Side chain swaps in a minibinder against a TetR family regulator

The target is a TetR family transcriptional regulator from Actinomycetes.

Target sequence: MAGPRERLIQSAIELMREYGVHATGLSDLLERSNTARGSIYQHFPAGKAELMEQATLEAGRIITAKIEQLTQALPAETVIDAFIDGWKRNLTDSSFAAGCPIMAAAQAAPDALAIREASAKVFADWSRVIGESIKSKGVDAATAASLGSFIVSSLEGAIIQCRSARSLQPLDDAKTGLMLLLRREDAD

Starting binder sequence: MTEKERQKMLLKELAELYKEKSGLERQLARAKAAGYGSDSAPVKSLNAQIAAVDDKAYPVMDKI

Predicted structure:
Amino acid sequence: MAGPRERLIQSAIELMREYGVHATGLSDLLERSNTARGSIYQHFPAGKAELMEQATLEAGRIITAKIEQLTQALPAETVIDAFIDGWKRNLTDSSFAAGCPIMAAAQAAPDALAIREASAKVFADWSRVIGESIKSKGVDAATAASLGSFIVSSLEGAIIQCRSARSLQPLDDAKTGLMLLLRREDAD
Amino acid sequence: MTEKERQKMLLKELAELYKEKSGLERQLARAKAAGYGSDSAPVKSLNAQIAAVDDKAYPVMDKI
Repeated sequence: MAGPRERLIQSAIELMREYGVHATGLSDLLERSNTARGSIYQHFPAGKAELMEQATLEAGRIITAKIEQLTQALPAETVIDAFIDGWKRNLTDSSFAAGCPIMAAAQAAPDALAIREASAKVFADWSRVIGESIKSKGVDAATAASLGSFIVSSLEGAIIQCRSARSLQPLDDAKTGLMLLLRREDAD
Repeated sequence: MTEKERQKMLLKELAELYKEKSGLERQLARAKAAGYGSDSAPVKSLNAQIAAVDDKAYPVMDKI
């Protein structure tokens, strides 16, 4: 069984995906994680803000590691396809209620600097790893970096649209556009 | 079997599944370009095959 710190972080990730940072209260976190009230401040002395920052970084670390493993073994096109399929499953399983926790962190209040900075670090890590994979296939460094950033932006925008429209079509469209761009780079 | 060997096997299995899926998706695109509608037998058969690949790929992806 996971300890209280791990349960709090996992619950924060889940609640961020569903409700975002602002709407997630301490009582929601305690109930979801099945932990005592004192446990939050014991493990996260700055309270909710610190917990949300660490949850953002932990979710980011897990996803970054998976991107690294996949891109080292598979073409970028396949990795993108697999992530799109995972998101489609996540969206339908949650009835389109749950989005990306990193995007939720990015949309935190403007004065929630640590949380927003954590999201920026994670997006930069994702863009870098994807860009490095594209570069390793012979694309020039500047183009590969730009494509890494564009891929992350395209998928995040598609996920947001899927949530609001309650439709997988935005992810299907993002896949079509991204595959056209990546095929054009391969044809050279 | 070591964790590295297990991960290598999972990645190989995922690669094979997505190669199969990509081939089916190309066939689906050709059928649609030829005018077959979403209710036609060829399109329904291809979508079913793609769904079967997806059902195999999801647990592999989760394990990686």

The structures and binding effects below all come from a prediction model, so treat them as plausible estimates that have not been measured.

1. Y18N. On the binder's first helix, Y18 lies against target T78, D81, A82 and D85 and hydrogen bonds to D85. The mutant is a far poorer predicted binder than the starting design, which remains the reference (the best design so far). The model cannot place it reliably, probably because asparagine is too short to replace the ring's broad contact.

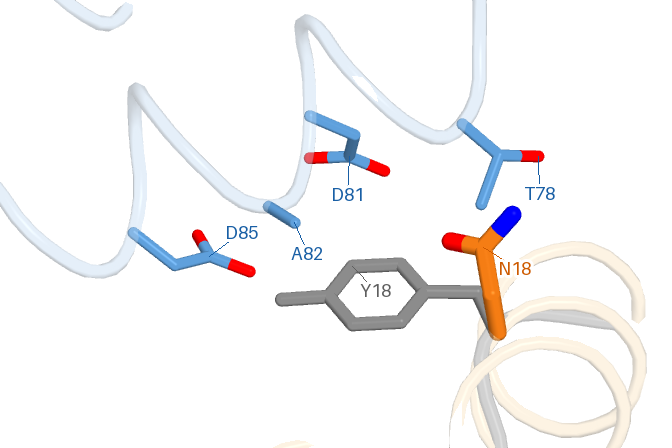
Y18N laid onto the reference pose near target T78, D81, A82 and D85, with the old side chain gray, the new one orange and target residues blue. In every panel, a dashed line is a polar contact in that particular model; the description keeps to bonds found in a majority of the models.

2. Q7M/Y58A. Binder Q7, on the first helix, grazes target Q69, while Y58, on the second, rests on target G86 and R89. The pair is expected to help and becomes the reference. M7 now packs against Q69 and A58 still meets R89, although binder D55 loses its salt bridge to R89. Better packing at 7 or less bulk at 58 could be responsible, but neither swap is tested alone.

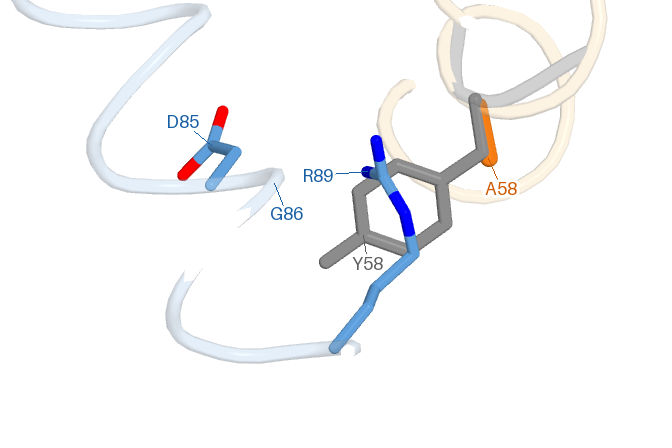
Y58A beside target D85, G86 and R89.

3. I64D. The binder's last residue, I64, sits just past the second helix and leans on target L70. This swap is expected to hurt badly. D64 only brushes target K66 and Q69, binder L11 loses target L70, and binder M61 loses target F83. A charge here seems to unsettle the whole hydrophobic patch, and a new salt bridge from binder D62 to target R89 does not make up for it.

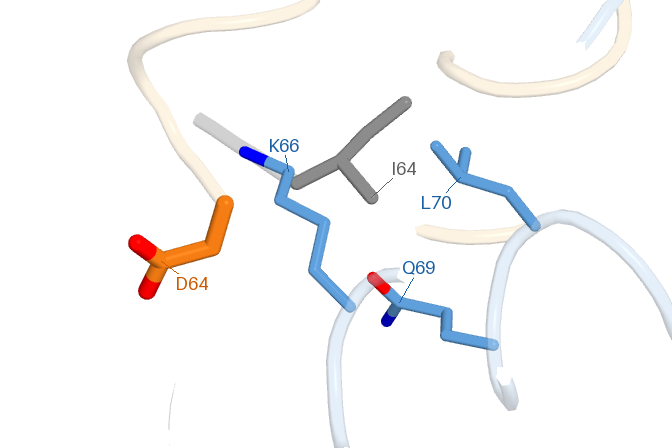
I64D with target K66, Q69 and L70.

4. A15W. Binder A15, on the first helix, just reaches L74 in a target loop. Predicted binding is about the same, so the reference stays. W15 spreads over target L74, P75 and T78, but this extra contact brings no evident gain.

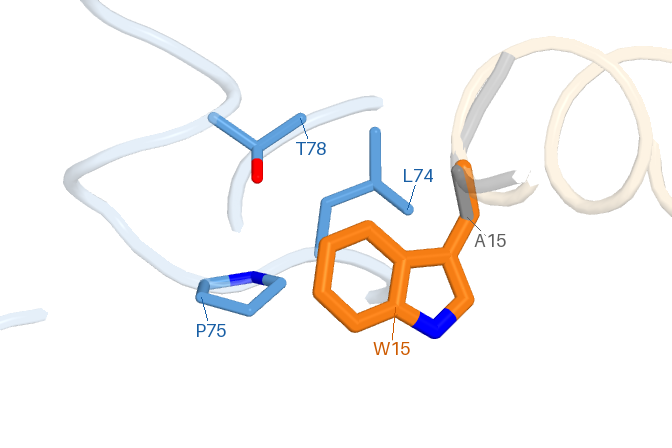
A15W next to target L74, P75 and T78.

5. I64Y. The terminal isoleucine that contacts target L70 becomes an aromatic residue. The result is a much poorer predicted binder, with no dependable pose. Since aspartate also fares badly, the position appears sensitive to shape as well as charge.

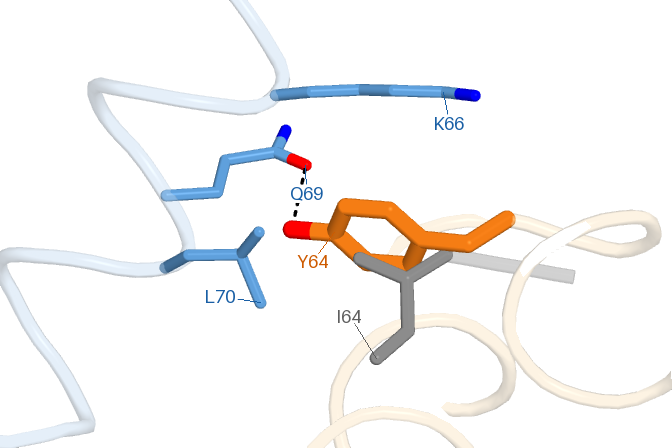
I64Y near target K66, Q69 and L70.

6. K21N. Binder K21, on the first helix, forms a salt bridge with target D85 and sits near the like charge of target K175. Replacing it is expected to hurt a great deal. N21 loses the bridge and hardly reaches target D81. The long, positive side chain apparently gains more from this acidic patch than it loses by being near K175.

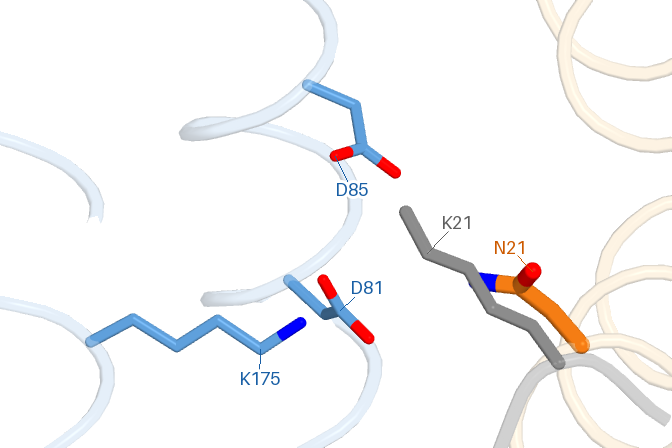
K21N with target D81, D85 and K175.

7. A15G. This swap removes the binder methyl group that skims target L74. The mutant is a better predicted binder and takes over as the reference. G15 has the same marginal contact with L74, so the contacts do not explain the gain.

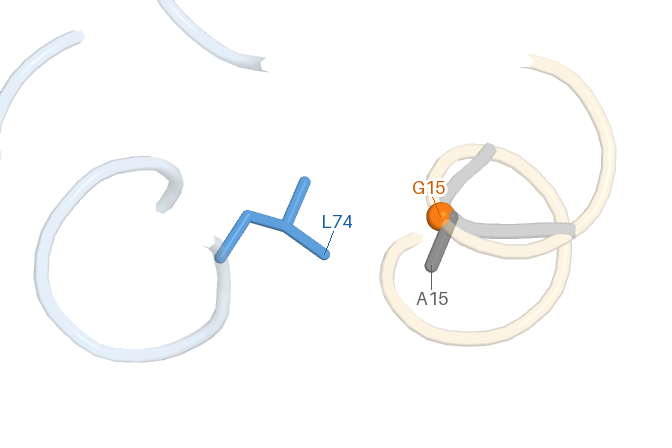
A15G beside target L74.

8. M61E. From the second helix, binder M61 nestles among target K66, L70, A82 and F83, with a backbone hydrogen bond to K66. Glutamate is expected to hurt severely, and the model finds no convincing pose. The likely reason is the cost of burying a carboxylate in a largely nonpolar site that suits flexible, oily methionine.

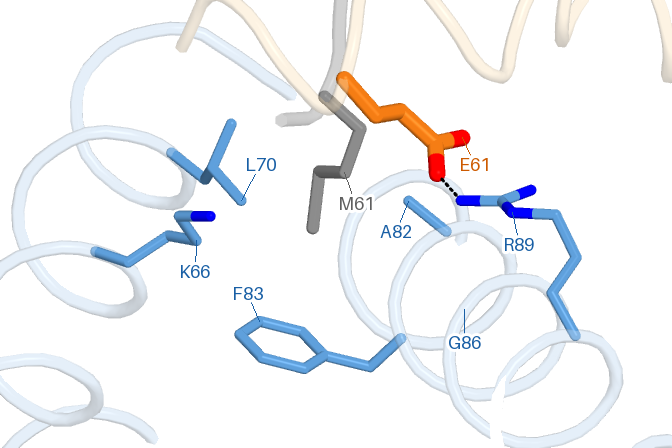
M61E among target K66, L70, A82, F83, G86 and R89.

9. D54Y. Binder D54, on the second helix, holds its negative charge close to target D85. The swap leaves predicted binding essentially unchanged and is not kept. Y54 packs against target D85 and R89, and salt bridges appear from binder K21 to target D81 and from binder D62 to R89. Binder A58 loses its contact with R89, however, so gains and losses may cancel.

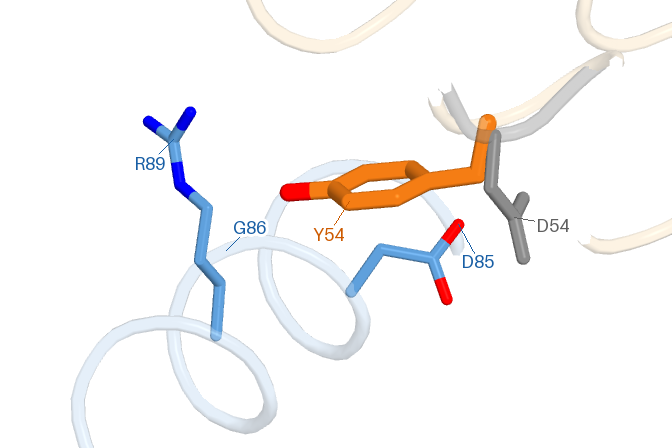
D54Y with target D85, G86 and R89.

10. S22A. Binder S22, on the first helix, has no consistent contact with the target. The swap is expected to make little difference, and serine stays. A22 does not engage the target either, which fits the neutral result.

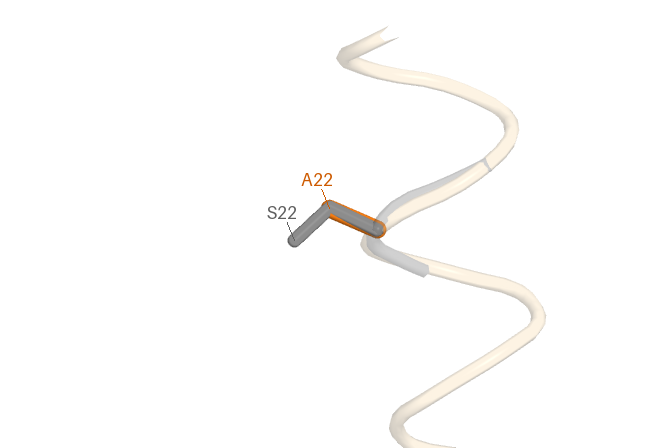
S22A, with no target residue near enough to draw.

11. L11E/A58V. Binder L11, on the first helix, sits against target L70 and A73, and binder A58 touches target R89. Together the swaps give a far poorer predicted binder. E11 keeps A73 and hydrogen bonds to target Q69 but gives up L70, while V58 still meets R89. Lost hydrophobic packing at 11 is a plausible cause, though the two effects cannot be separated.

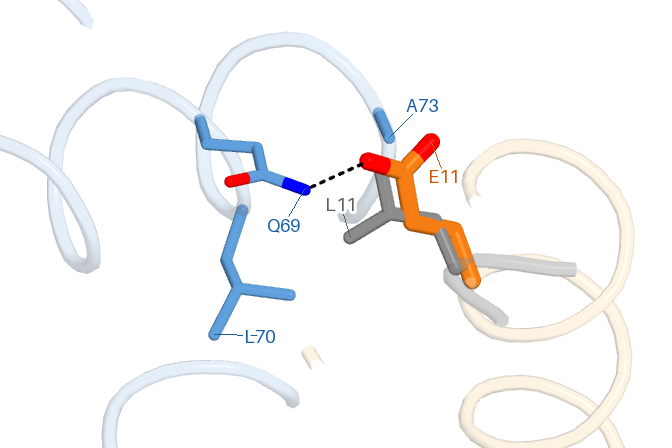
L11E near target Q69, L70 and A73.

12. M7Y/D54Y. In the reference, binder M7 lies along target Q69 and binder D54 is near the like charge of target D85. This combination is expected to hurt. Yet Y7 packs against and hydrogen bonds to Q69, Y54 contacts D85 and R89 with a hydrogen bond to the latter, and binder K21 gains a bridge to target D81. D54Y alone is neutral, which points to M7Y or the pairing, but the contacts offer no clear reason.

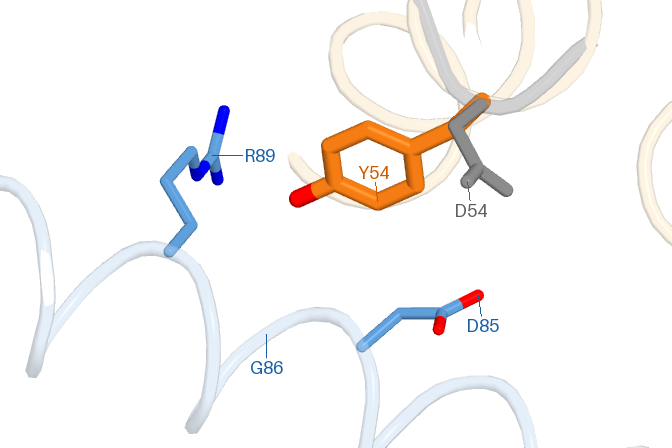
The D54Y swap of the double mutant, with target D85, G86 and R89.

13. G23A. Binder G23 lies in the first helix and makes no lasting target contact. No real change in binding is predicted, and the reference stands. A23 also stays clear of the target, while binder M61 loses its packing against target K66. Alanine generally suits a helix better than glycine, but no benefit shows here.

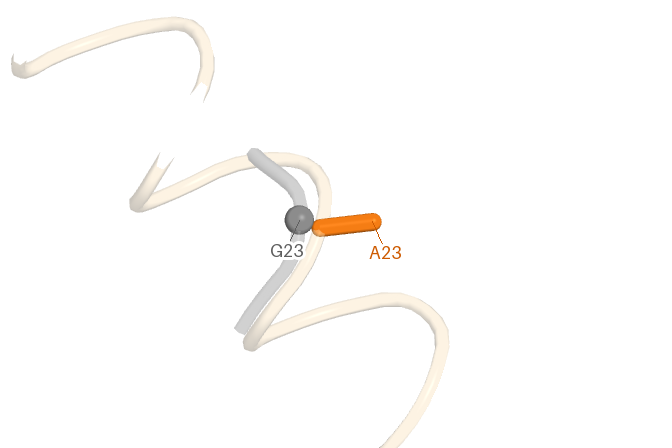
G23A, with no target residue within drawing range.

14. L14E/I64V. Binder L14, on the first helix, lightly touches target L70, L74 and A82, and binder I64 rests on L70. The mutant is a much poorer predicted binder and cannot be placed with confidence. Glutamate may be unwelcome beside those nonpolar residues, or valine too short to cover L70; either or both could be to blame.

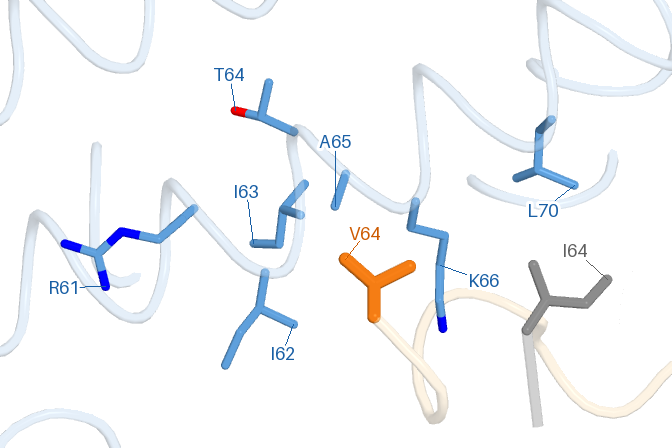
I64V laid onto the reference pose, with target R61, I62, I63, T64, A65, K66 and L70.

15. D54V. The binder aspartate near target D85 now becomes a small, branched, nonpolar residue. The swap is expected to help, and this mutant becomes the reference. V54 packs against D85, and binder K21 gains both packing and a salt bridge with target D81. Relief of charge repulsion probably contributes, but tyrosine also removes the charge and allows that bridge without a gain, so valine's compact shape may matter too.

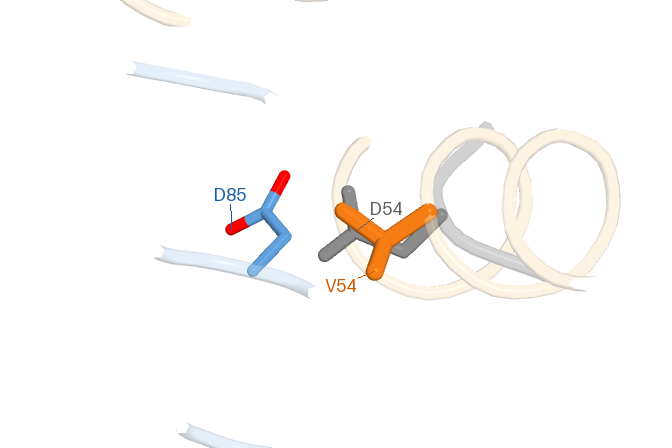
D54V beside target D85.

16. D55L. In the current reference, binder D55 on the second helix again forms a salt bridge with target R89. Predicted binding holds about level, so D55 is retained. L55 makes no consistent target contact, suggesting that the bridge contributes little.

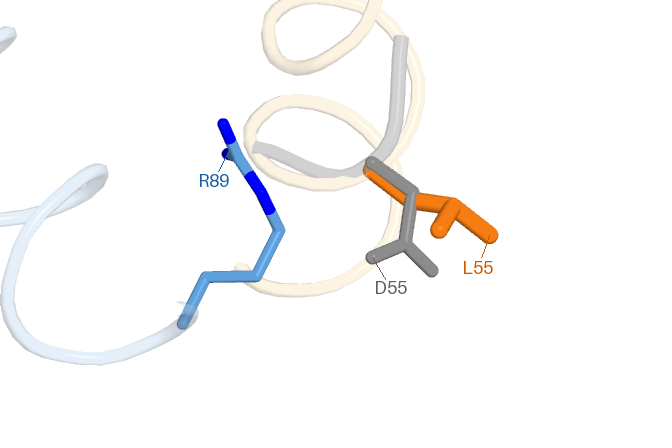
D55L near target R89.

The best design overall is mutant 15, which carries Q7M/A15G/D54V/Y58A and is a far better predicted binder than the start, with a confidently modelled interface.

Final binder sequence: MTEKERMKMLLKELGELYKEKSGLERQLARAKAAGYGSDSAPVKSLNAQIAAVVDKAAPVMDKI

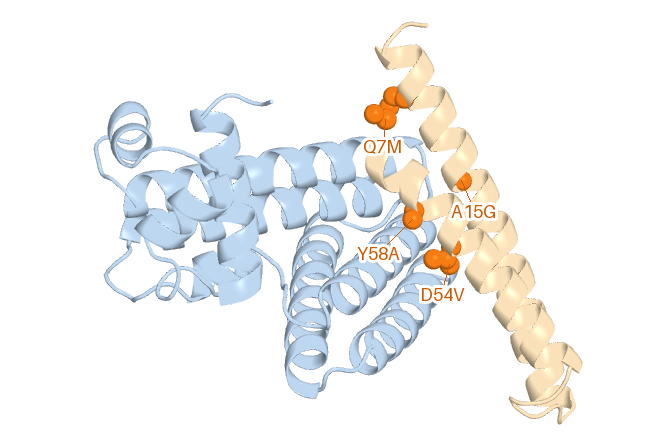
The final complex, with the target pale blue, the binder pale orange and side chains that differ from the start as orange spheres.

For this target, the predictions favor nonpolar side chains around target L70: binder L11, M61 and I64 all meet it, and M61 also reaches A82 and F83. Every mutant that puts an acid at one of these positions or at nearby binder L14 is a far poorer predicted binder, although the swaps at 11 and 14 come paired with others. Tyrosine at 64 is also worth avoiding.

At the acidic patch of target D81 and D85, the predictions favor binder Y18 for packing and a hydrogen bond, K21 for salt bridges, and a compact, uncharged valine at 54. Shortening 18 or 21 to asparagine is expected to hurt greatly. Elsewhere on the binder, they favor G15 and the M7/A58 pair, while the swaps tried at 22, 23 and 55 change little. Large aromatics at 7, 15 or 54 add contacts, but none of the mutants carrying them improves predicted binding.